# Side-chain replacements in a minibinder against a Streptomyces Aha1-like protein

The binder covers a surface of strands and loops, edged by a helix, on the Activator of Hsp90 ATPase homologue 1/2-like C-terminal domain-containing protein from Streptomyces. Acidic and basic side chains lie there beside exposed nonpolar ones. All structures and binding outcomes here are computed predictions, with no affinity measurements behind them.

Target sequence: MPPVSHATSESRGAGRWLLRFEVHLPCADEALWPALTTPEGLRTWLGEADVLERRLGGDVTLRLRGGGPSVSGRVTAWDVERVAEYTVTGYGRIRFHLERVGTDSTVIRFLNERTGTDEERLDALAAWHHRFELLEAALQGDPAHRPHWTDARWAELRASYAAFSGA

Starting binder sequence: SEKRKELKRLLKKFLKRLSRQIDGFKEYLKKGEKPDPELIIKYFEQFVSSFERFKEEHIEILKKYEQ

Predicted structure:
């Protein structure tokens, strides 16, 4: 079963976009939290966190998978095992809201508020979708056989999002 | 009893999460930057929200074992 159950994007005017994902993961919120909030966890699916001060207002510097330069910003929301939000240059506001729905089941209600062109919107939708595929794999799979980012998968997802949006 | 076990687990989880949030606030204050008044308010709002959530969950457990 794929982890992404729902994904949308909405124009907020003036080149601003709100991306939303619902991501179903087979673990408790306590086990999911480190994957989103530690450099070691983030490395398995999102990228490198060269700086990550784990508190509201803390400094953040990230290098995300899928290309792009190092980006910096702050932790703009922090509610242990419920909400983590990083607001960084380039990628915008990246919010993970965890809702535990079972003993070993959690849904992330993900938001990314960002600026960009319509083409950059499609790029971002595909990138976050692929990252969430990697997150699920990181939480369940054998570390020795863990899938990794591929441009081919990203491009496939992008084409799918482009076709769905009617562009 | 099962009620007592469930309440103990809830309290333990709450205290662990609260301790980690307090540590974050202490680290913020220790960094040596001038405190941002608006951020201080957000920290307090977070603490209030945590206590309200704990209270609500505690009440839910009590209701579960009522009758």
């Amino acid at each position: 079963m794929p982890p992404v159950s729902h994904a949308t994007s909405e124009s907020r005017g003036a080149g601003r976009w709100l991306l939303r994902f619902e991501v179903h993961l087979p673990c408790a919120d306590e086990a999911l939290w480190p994957a989103l909030t530690t450099p070691e966890g983030l490395r398995t699916w999102l990228g490198e966190a060269d700086v990550l001060e784990r508190r509201l207002g803390g400094d953040v510097t990230l290098r995300l998978r899928g290309g792009g330069p190092s980006v910096s910003g702050r932790v703009t929301a922090w509610d242990v095992e419920r909400v983590a939000e990083y607001t960084v240059t380039g990628y915008g506001r990246i919010r993970f809201h965890l809702e535990r729905v079972g003993t070993d089941s959690t849904v992330i209600r993900f938001l990314n508020e960002r600026t960009g062109t319509d083409e950059e919107r499609l790029d971002a939708l595909a990138a976050w979708h692929h990252r969430f595929e990697l997150l699920e794999a990181a939480l369940q799979g054998d570390p020795a056989h863990r899938p990794h980012w591929t441009d081919a998968r990203w491009a496939e997802l992008r084409a799918s999002y482009a076709a769905f949006s009617g562009a | 009893s099962e009620k007592r076990k469930e309440l103990k687990r809830l309290l333990k989880k709450f205290l662990k999460r609260l301790s980690r949030q307090i540590d974050g606030f202490k680290e913020y204050l220790k960094k040596g930057e001038k405190p941002d008044p608006e951020l201080i308010i957000k920290y307090f709002e977070q603490f209030v929200s945590s206590f309200e959530r704990f209270k609500e969950e505690h009440i839910e457990i009590l209701k579960k074992y009522e009758q």

The 67-residue binder meets the target with two helices. Each step alters the best design so far, called the template, and is compared with it.

## The acidic patch and its neighbours

The first step changes binder arginine 17 to asparagine, glutamine 21 to valine and arginine 53 to glutamate. Arg17 forms salt bridges with target Asp29, Glu30 and Glu81, Gln21 rests against target Val80, and Arg53 pairs with target Asp79. The combination is predicted to weaken binding greatly, and the template stays. No reliable complex emerges. Losing positive charge opposite acidic residues is a plausible cause, though the replacements cannot be judged separately.

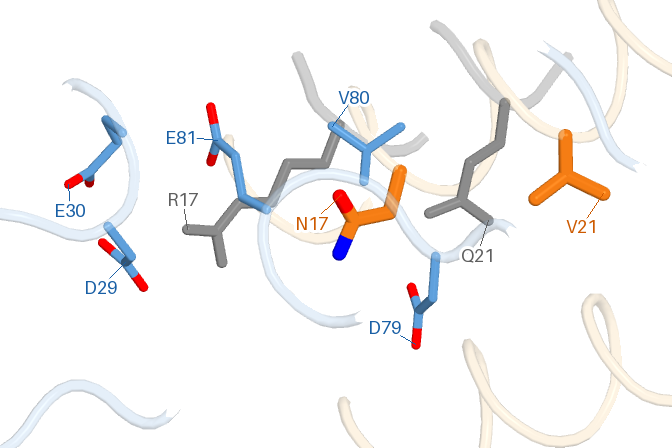
Arginine 17 to asparagine and glutamine 21 to valine near target Asp29, Glu30, Val80 and Glu81, with old side chains gray, new ones orange and target residues blue. These views use one predicted model apiece and draw its polar contacts as dashes; the discussion ignores those that don't recur across predictions.

Next, binder lysine 16, which has no steady target contact, goes to arginine. This is predicted to strengthen binding, and the variant becomes the template. Arg16 forms salt bridges with target Glu30 and Glu81, probably because its longer side chain and broad guanidinium group reach the patch more readily.

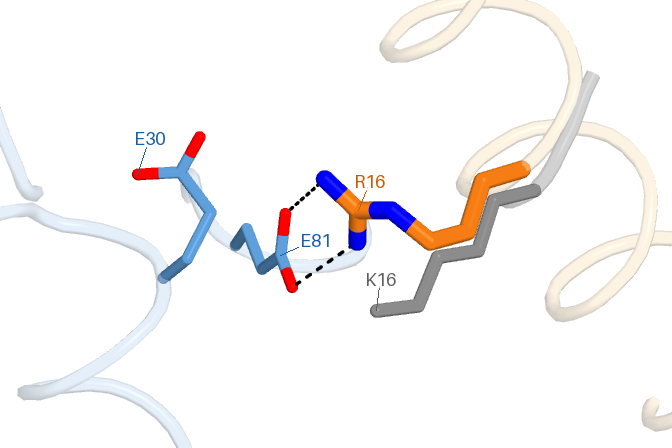
Lysine 16 to arginine, with target Glu30 and Glu81.

The same replacement, lysine 13 to arginine, involves a binder residue that pairs with target Glu30 and lies near target Arg100. Predicted binding is essentially unchanged, so Lys13 remains. Arginine keeps both the salt bridge and the like-charged neighbour, apparently adding nothing, while binder Arg53 loses its bridge to target Asp79.

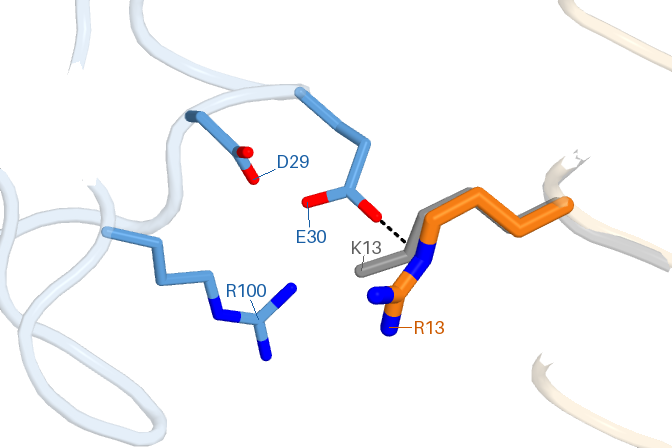
Lysine 13 to arginine, with target Asp29, Glu30 and Arg100.

Changing binder arginine 16 to phenylalanine removes the side chain that bridges target Glu30 and Glu81. Binding is predicted to stay about level, and the template keeps Arg16. The ring lies against Glu81, and binder Arg20 loses its own bridge to that residue. A side chain large enough to engage Glu81 may therefore matter more here than charge.

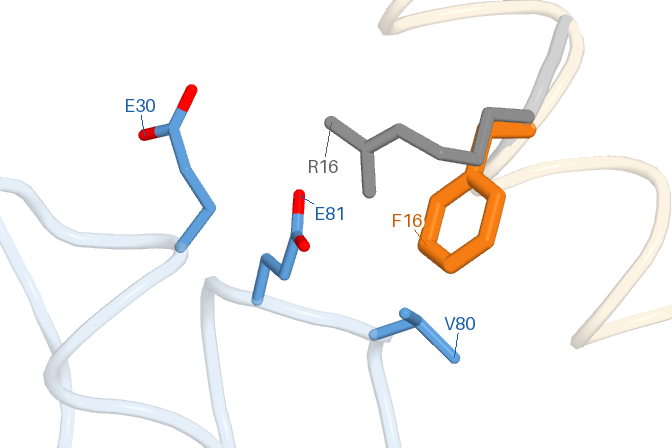
Arginine 16 to phenylalanine, with target Glu30, Val80 and Glu81.

Binder Arg17 pairs with target Asp29 and Glu81 in this template and also touches Val80. Changing arginine 17 to leucine is predicted to weaken binding sharply and is not kept. Leucine still touches Val80 and Glu81, and binder Lys13 picks up Asp29, but binder Gln21 leaves Val80. Nonpolar contact seems a poor substitute for positive charge at this position.

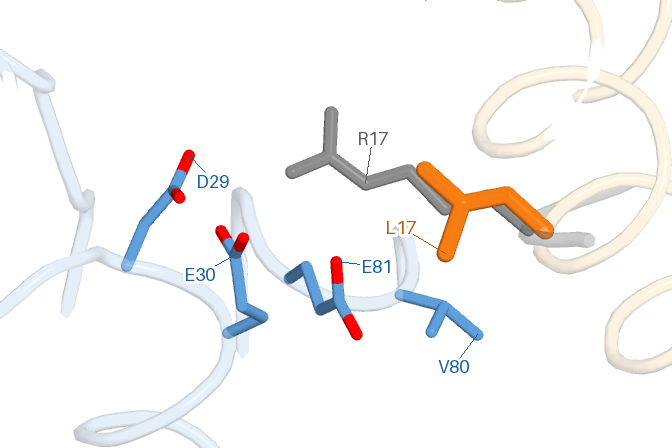
Arginine 17 to leucine, with target Asp29, Glu30, Val80 and Glu81.

## The surface from Glu53 to Val80

One step combines binder glutamine 21 to histidine, glycine 24 to tyrosine and tyrosine 43 to tryptophan. Gln21 and Tyr43 touch target Val80 and Leu56, respectively, and hydrogen-bond to their backbones, while Gly24 grazes target Arg55. The set is predicted to weaken binding and is dropped. Tyr24 hydrogen-bonds to target Trp33 and contacts Arg54, Trp78 and Val80. However, His21 lacks the backbone bond, Trp43 has no steady contact, and binder Arg17 loses its bridges to Asp29 and Glu81. The added bulk may displace the binder.

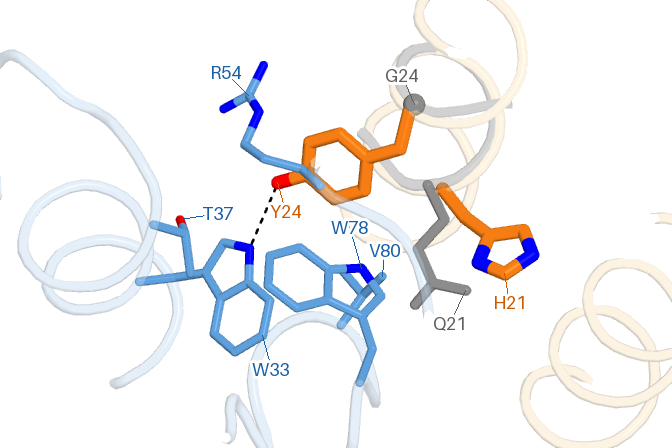
Glycine 24 to tyrosine and glutamine 21 to histidine near target Trp33, Arg54, Trp78 and Val80, with the old binder laid onto the new pose.

In the second helix, binder Gln46 hydrogen-bonds to the backbone of target Trp78. Changing glutamine 46 to phenylalanine is predicted to strengthen binding, giving a new template. The ring settles against target Leu56, Ala77, Trp78 and Asp79, and binder Arg17 regains a bridge to target Glu30. Burying this largely nonpolar surface probably outweighs the lost hydrogen bond.

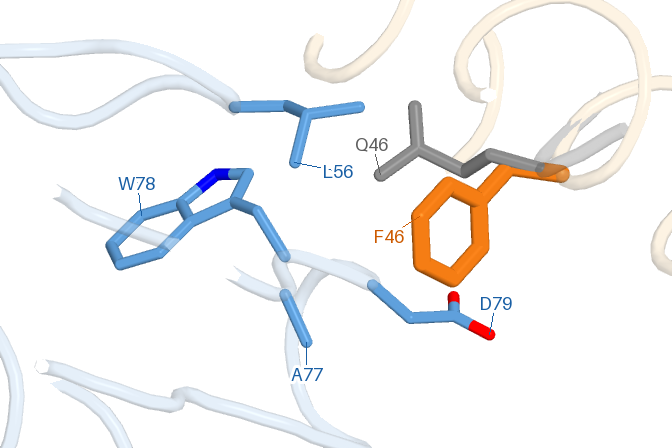
Glutamine 46 to phenylalanine, with target Leu56, Ala77, Trp78 and Asp79.

The next replacements are binder glutamate 27 to glutamine, lysine 31 to tyrosine and leucine 39 to isoleucine. Glu27 lies against target Arg55, Lys31 bridges target Glu53 and Asp59, and Leu39 touches target Leu56 and Gly57. Together they are predicted to weaken binding severely, and none is retained. Gln27 keeps Arg55, Ile39 keeps only Leu56, and Tyr31 merely brushes Arg55. The missing Lys31 bridges are a likely contributor, although their effect is not isolated.

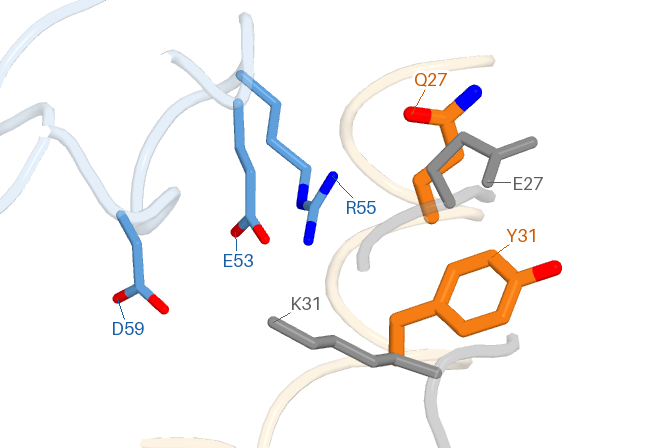
Lysine 31 to tyrosine and glutamate 27 to glutamine, with target Glu53, Arg55 and Asp59.

Binder tyrosine 43 to lysine replaces a ring that rests on target Leu56 and hydrogen-bonds to its backbone. The change is predicted to weaken binding greatly, so Tyr43 stays. The complex can no longer be modelled with confidence. A flexible, charged chain probably covers the leucine less well than a flat ring.

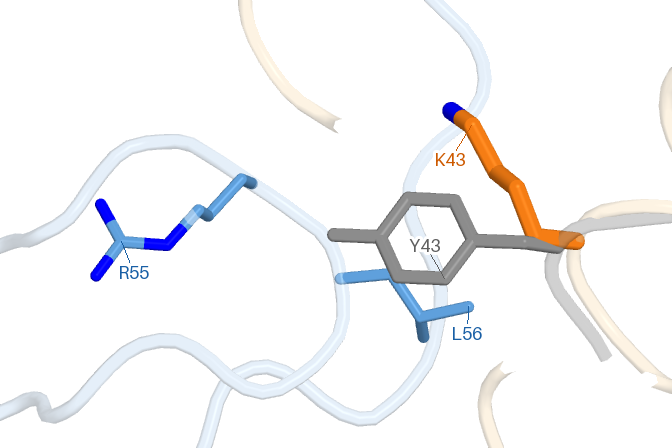
Tyrosine 43 to lysine near target Arg55 and Leu56, with the variant laid onto the earlier design's pose.

## The strand and loop from Thr76 to Val83

Binder lysine 8 to glutamate, glutamine 21 to asparagine and lysine 42 to glutamate come together. Lys8 has no steady target contact, Gln21 hydrogen-bonds to the backbones of target Trp78 and Val80, and Lys42 skims target Leu56. This step is predicted to weaken binding by a wide margin and is discarded. Asn21 bonds to target Asp79 and the Val80 backbone, Glu42 only grazes Leu56 and Thr76, and Glu8 stays clear of the target. Binder Arg17 loses Val80 and Phe46 loses Trp78, but these shifts do not clearly explain so large an effect.

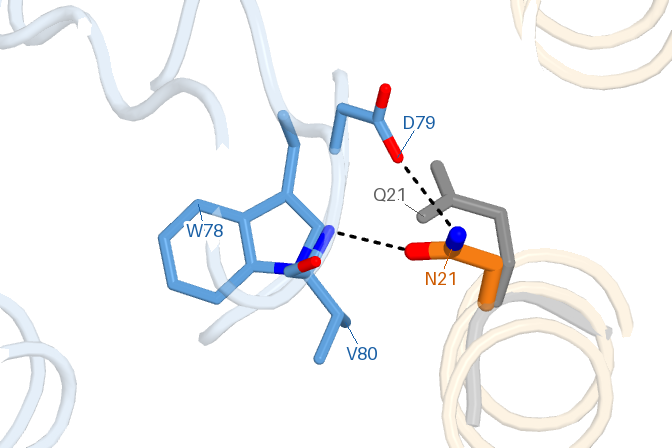
Glutamine 21 to asparagine, with target Trp78, Asp79 and Val80.

From the same template, glutamine 21 to asparagine and lysine 42 to glutamate are combined with serine 50 to glycine, at a binder position with no steady target contact. This set is predicted to strengthen binding, and all three replacements enter the template. Asn21 bonds as in the previous step, but Glu42 now forms a salt bridge with target Arg95. Gly50 just reaches target Arg82, and binder Tyr28 meets target Leu56 and Gly57. The new bridge may help, but the contrast with the previous step could stem from keeping Lys8, introducing Gly50, or both.

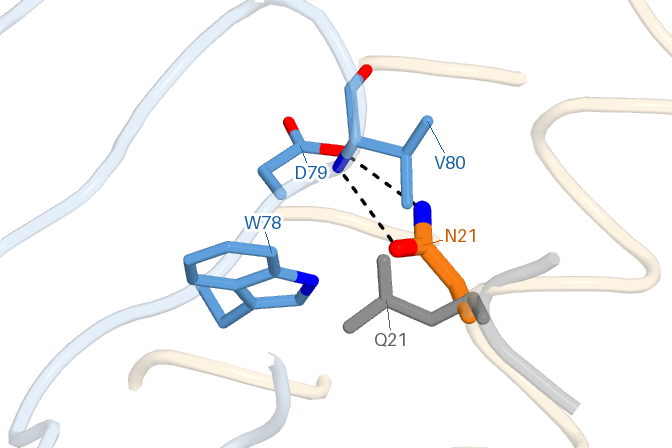
Glutamine 21 to asparagine, alongside target Trp78, Asp79 and Val80.

Binder glutamate 42 to methionine exchanges the partner of target Arg95 for a neutral chain. It is predicted to weaken binding drastically, and Glu42 is kept. No dependable binding pose is found, which suggests that this template relies on the charge pair.

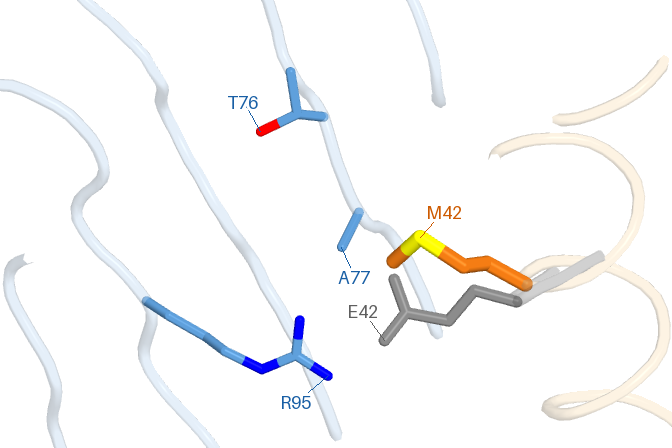
Glutamate 42 to methionine near target Thr76, Ala77 and Arg95, with the variant laid onto the earlier design's pose.

Binder Phe46 now sits against target Ala77, Trp78, Asp79 and Val83. Changing phenylalanine 46 to histidine is predicted to weaken binding greatly and is rejected. His46 touches Asp79 and hydrogen-bonds to target Arg82, but gives up the nonpolar neighbours, and binder Tyr43 loses Trp78. The site appears to need hydrophobic bulk that a smaller, polar ring cannot supply.

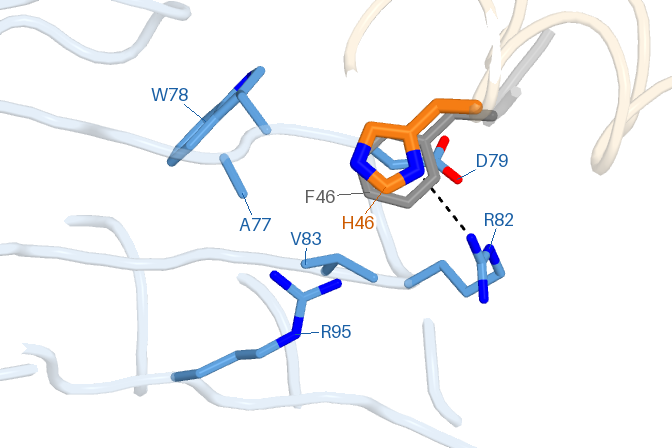
Phenylalanine 46 to histidine, with target Ala77, Trp78, Asp79, Arg82, Val83 and Arg95.

## Around Leu56, Thr76 and Arg95

Binder tyrosine 43 to histidine alters the ring that contacts target Leu56 and Trp78. Binding is predicted to remain much the same, and the template keeps tyrosine. His43 touches Leu56 and Ala77 and hydrogen-bonds to the Trp78 backbone, while binder Lys31 loses target Glu53. Histidine may succeed where lysine does not because it preserves a flat ring against Leu56.

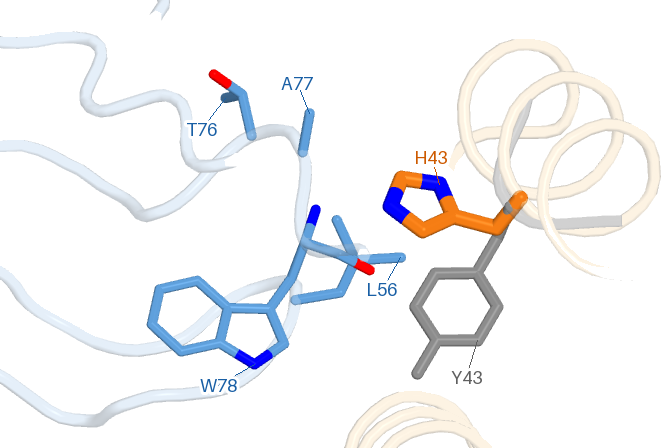
Tyrosine 43 to histidine, with target Leu56, Thr76, Ala77 and Trp78.

Another step joins binder glycine 24 to phenylalanine, tyrosine 28 to phenylalanine and leucine 39 to glutamine. Gly24 lightly touches target Arg55, Tyr28 covers target Leu56 and Gly57, and Leu39 meets Leu56 and Thr76. The set is predicted to weaken binding steeply and is not adopted. Its placement on the target is uncertain. Crowding at position 24 or polarity at position 39 could contribute, but neither is isolated.

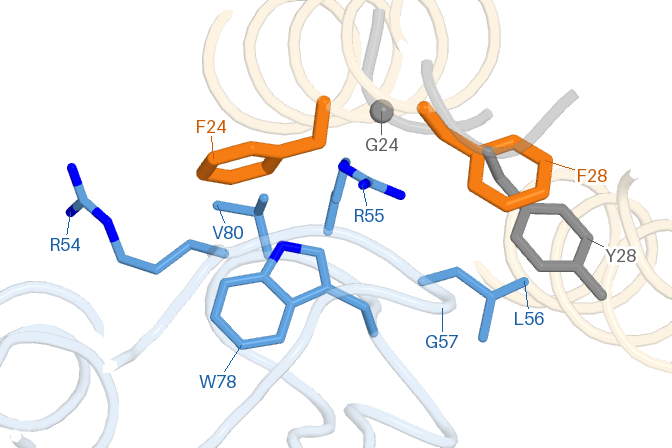
Glycine 24 to phenylalanine and tyrosine 28 to phenylalanine, with target Arg55, Leu56, Gly57, Trp78 and Val80.

Binder leucine 39 to aspartate changes only the residue lying on target Leu56 and Thr76. The replacement is predicted to weaken binding greatly, so Leu39 stays. Asp39 scarcely reaches Leu56, binder Lys31 loses target Glu53, and binder Tyr43 loses target Trp78. A short, charged side chain probably leaves this nonpolar spot poorly covered.

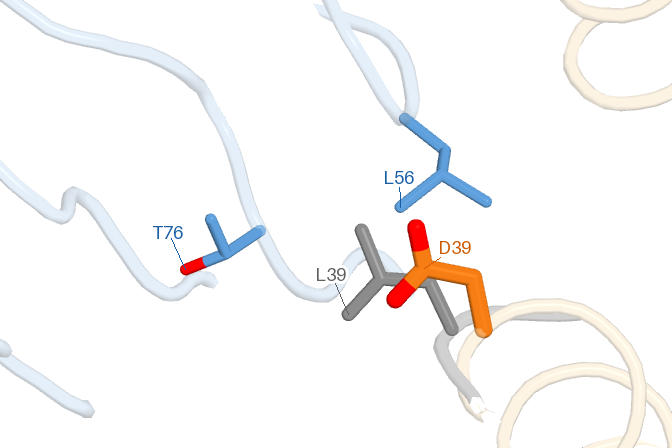
Leucine 39 to aspartate, with target Leu56 and Thr76.

Binder glutamate 42 to arginine reverses the charge that pairs with target Arg95. This is predicted to weaken binding heavily, and the template stands. Arg42 instead touches target Leu56 and hydrogen-bonds to the Thr76 backbone, while binder Tyr28 leaves Leu56 and Gly57. As with methionine, loss of the Arg95 bridge is the likely cause.

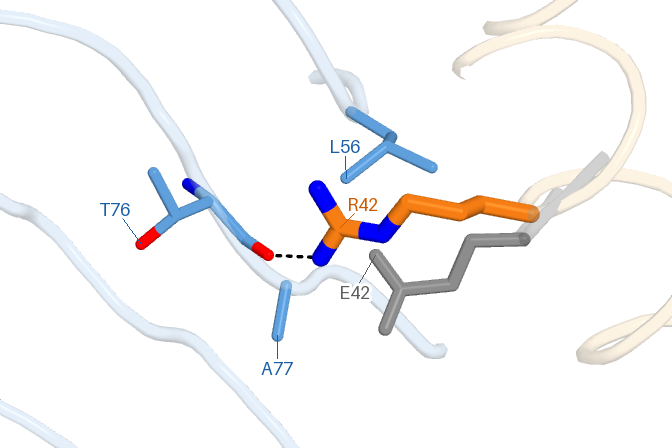
Glutamate 42 to arginine near target Leu56, Thr76 and Ala77, with the old binder laid onto the new pose.

Binder tyrosine 28 to leucine, glutamate 42 to methionine and tyrosine 43 to arginine replace the residues contacting target Leu56, Gly57, Trp78 and Arg95. The combination is predicted to weaken binding greatly and is set aside. No credible complex is obtained. Met42 has that effect alone, so little can be inferred about the other two replacements.

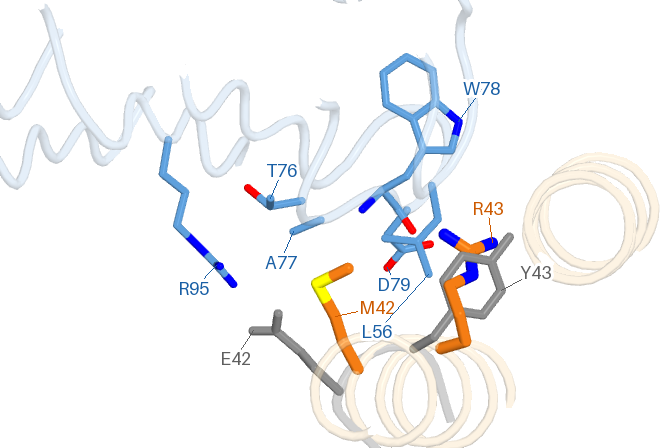
Glutamate 42 to methionine and tyrosine 43 to arginine near target Leu56, Trp78 and Arg95, with the variant laid onto the earlier design's pose.

## The resulting interface

The best design carries lysine 16 to arginine, glutamine 21 to asparagine, lysine 42 to glutamate, glutamine 46 to phenylalanine and serine 50 to glycine. Its interface is modelled with confidence, and it is predicted to bind far more strongly than the starting binder.

Final binder sequence: SEKRKELKRLLKKFLRRLSRNIDGFKEYLKKGEKPDPELIIEYFEFFVSGFERFKEEHIEILKKYEQ

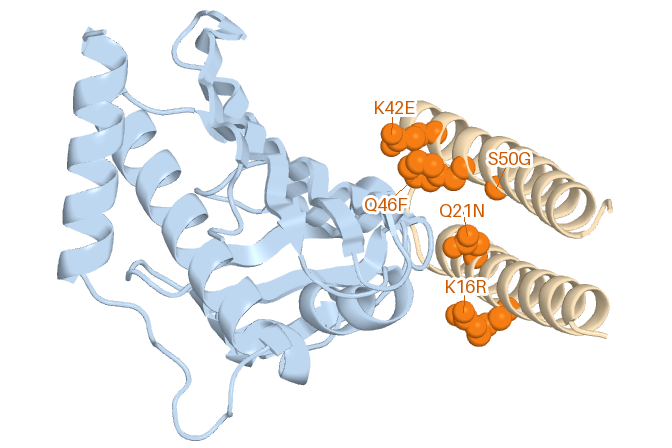
The whole final complex, with the target pale blue, the binder pale orange and side chains that differ from the start as orange spheres.

The predictions favor a nonpolar centre flanked by complementary charges. In the centre, they favor phenylalanine at binder position 46 over target Ala77, Trp78 and Val83, leucine at 39, and a tyrosine or histidine ring at 43 against target Leu56. On the flanks, they favor arginine at binder position 17 facing target Asp29, Glu30 and Glu81, and glutamate at 42 facing target Arg95. Binder position 16 accepts arginine or phenylalanine, and position 13 either lysine or arginine. Support for binder Asn21, Lys31 and Gly50 comes only from combined replacements.

The predictions argue against leucine at binder position 17, aspartate at 39, methionine or arginine in place of Glu42, lysine at 43 and histidine at 46. Large rings at position 24 also warrant caution, although they appear only alongside other changes.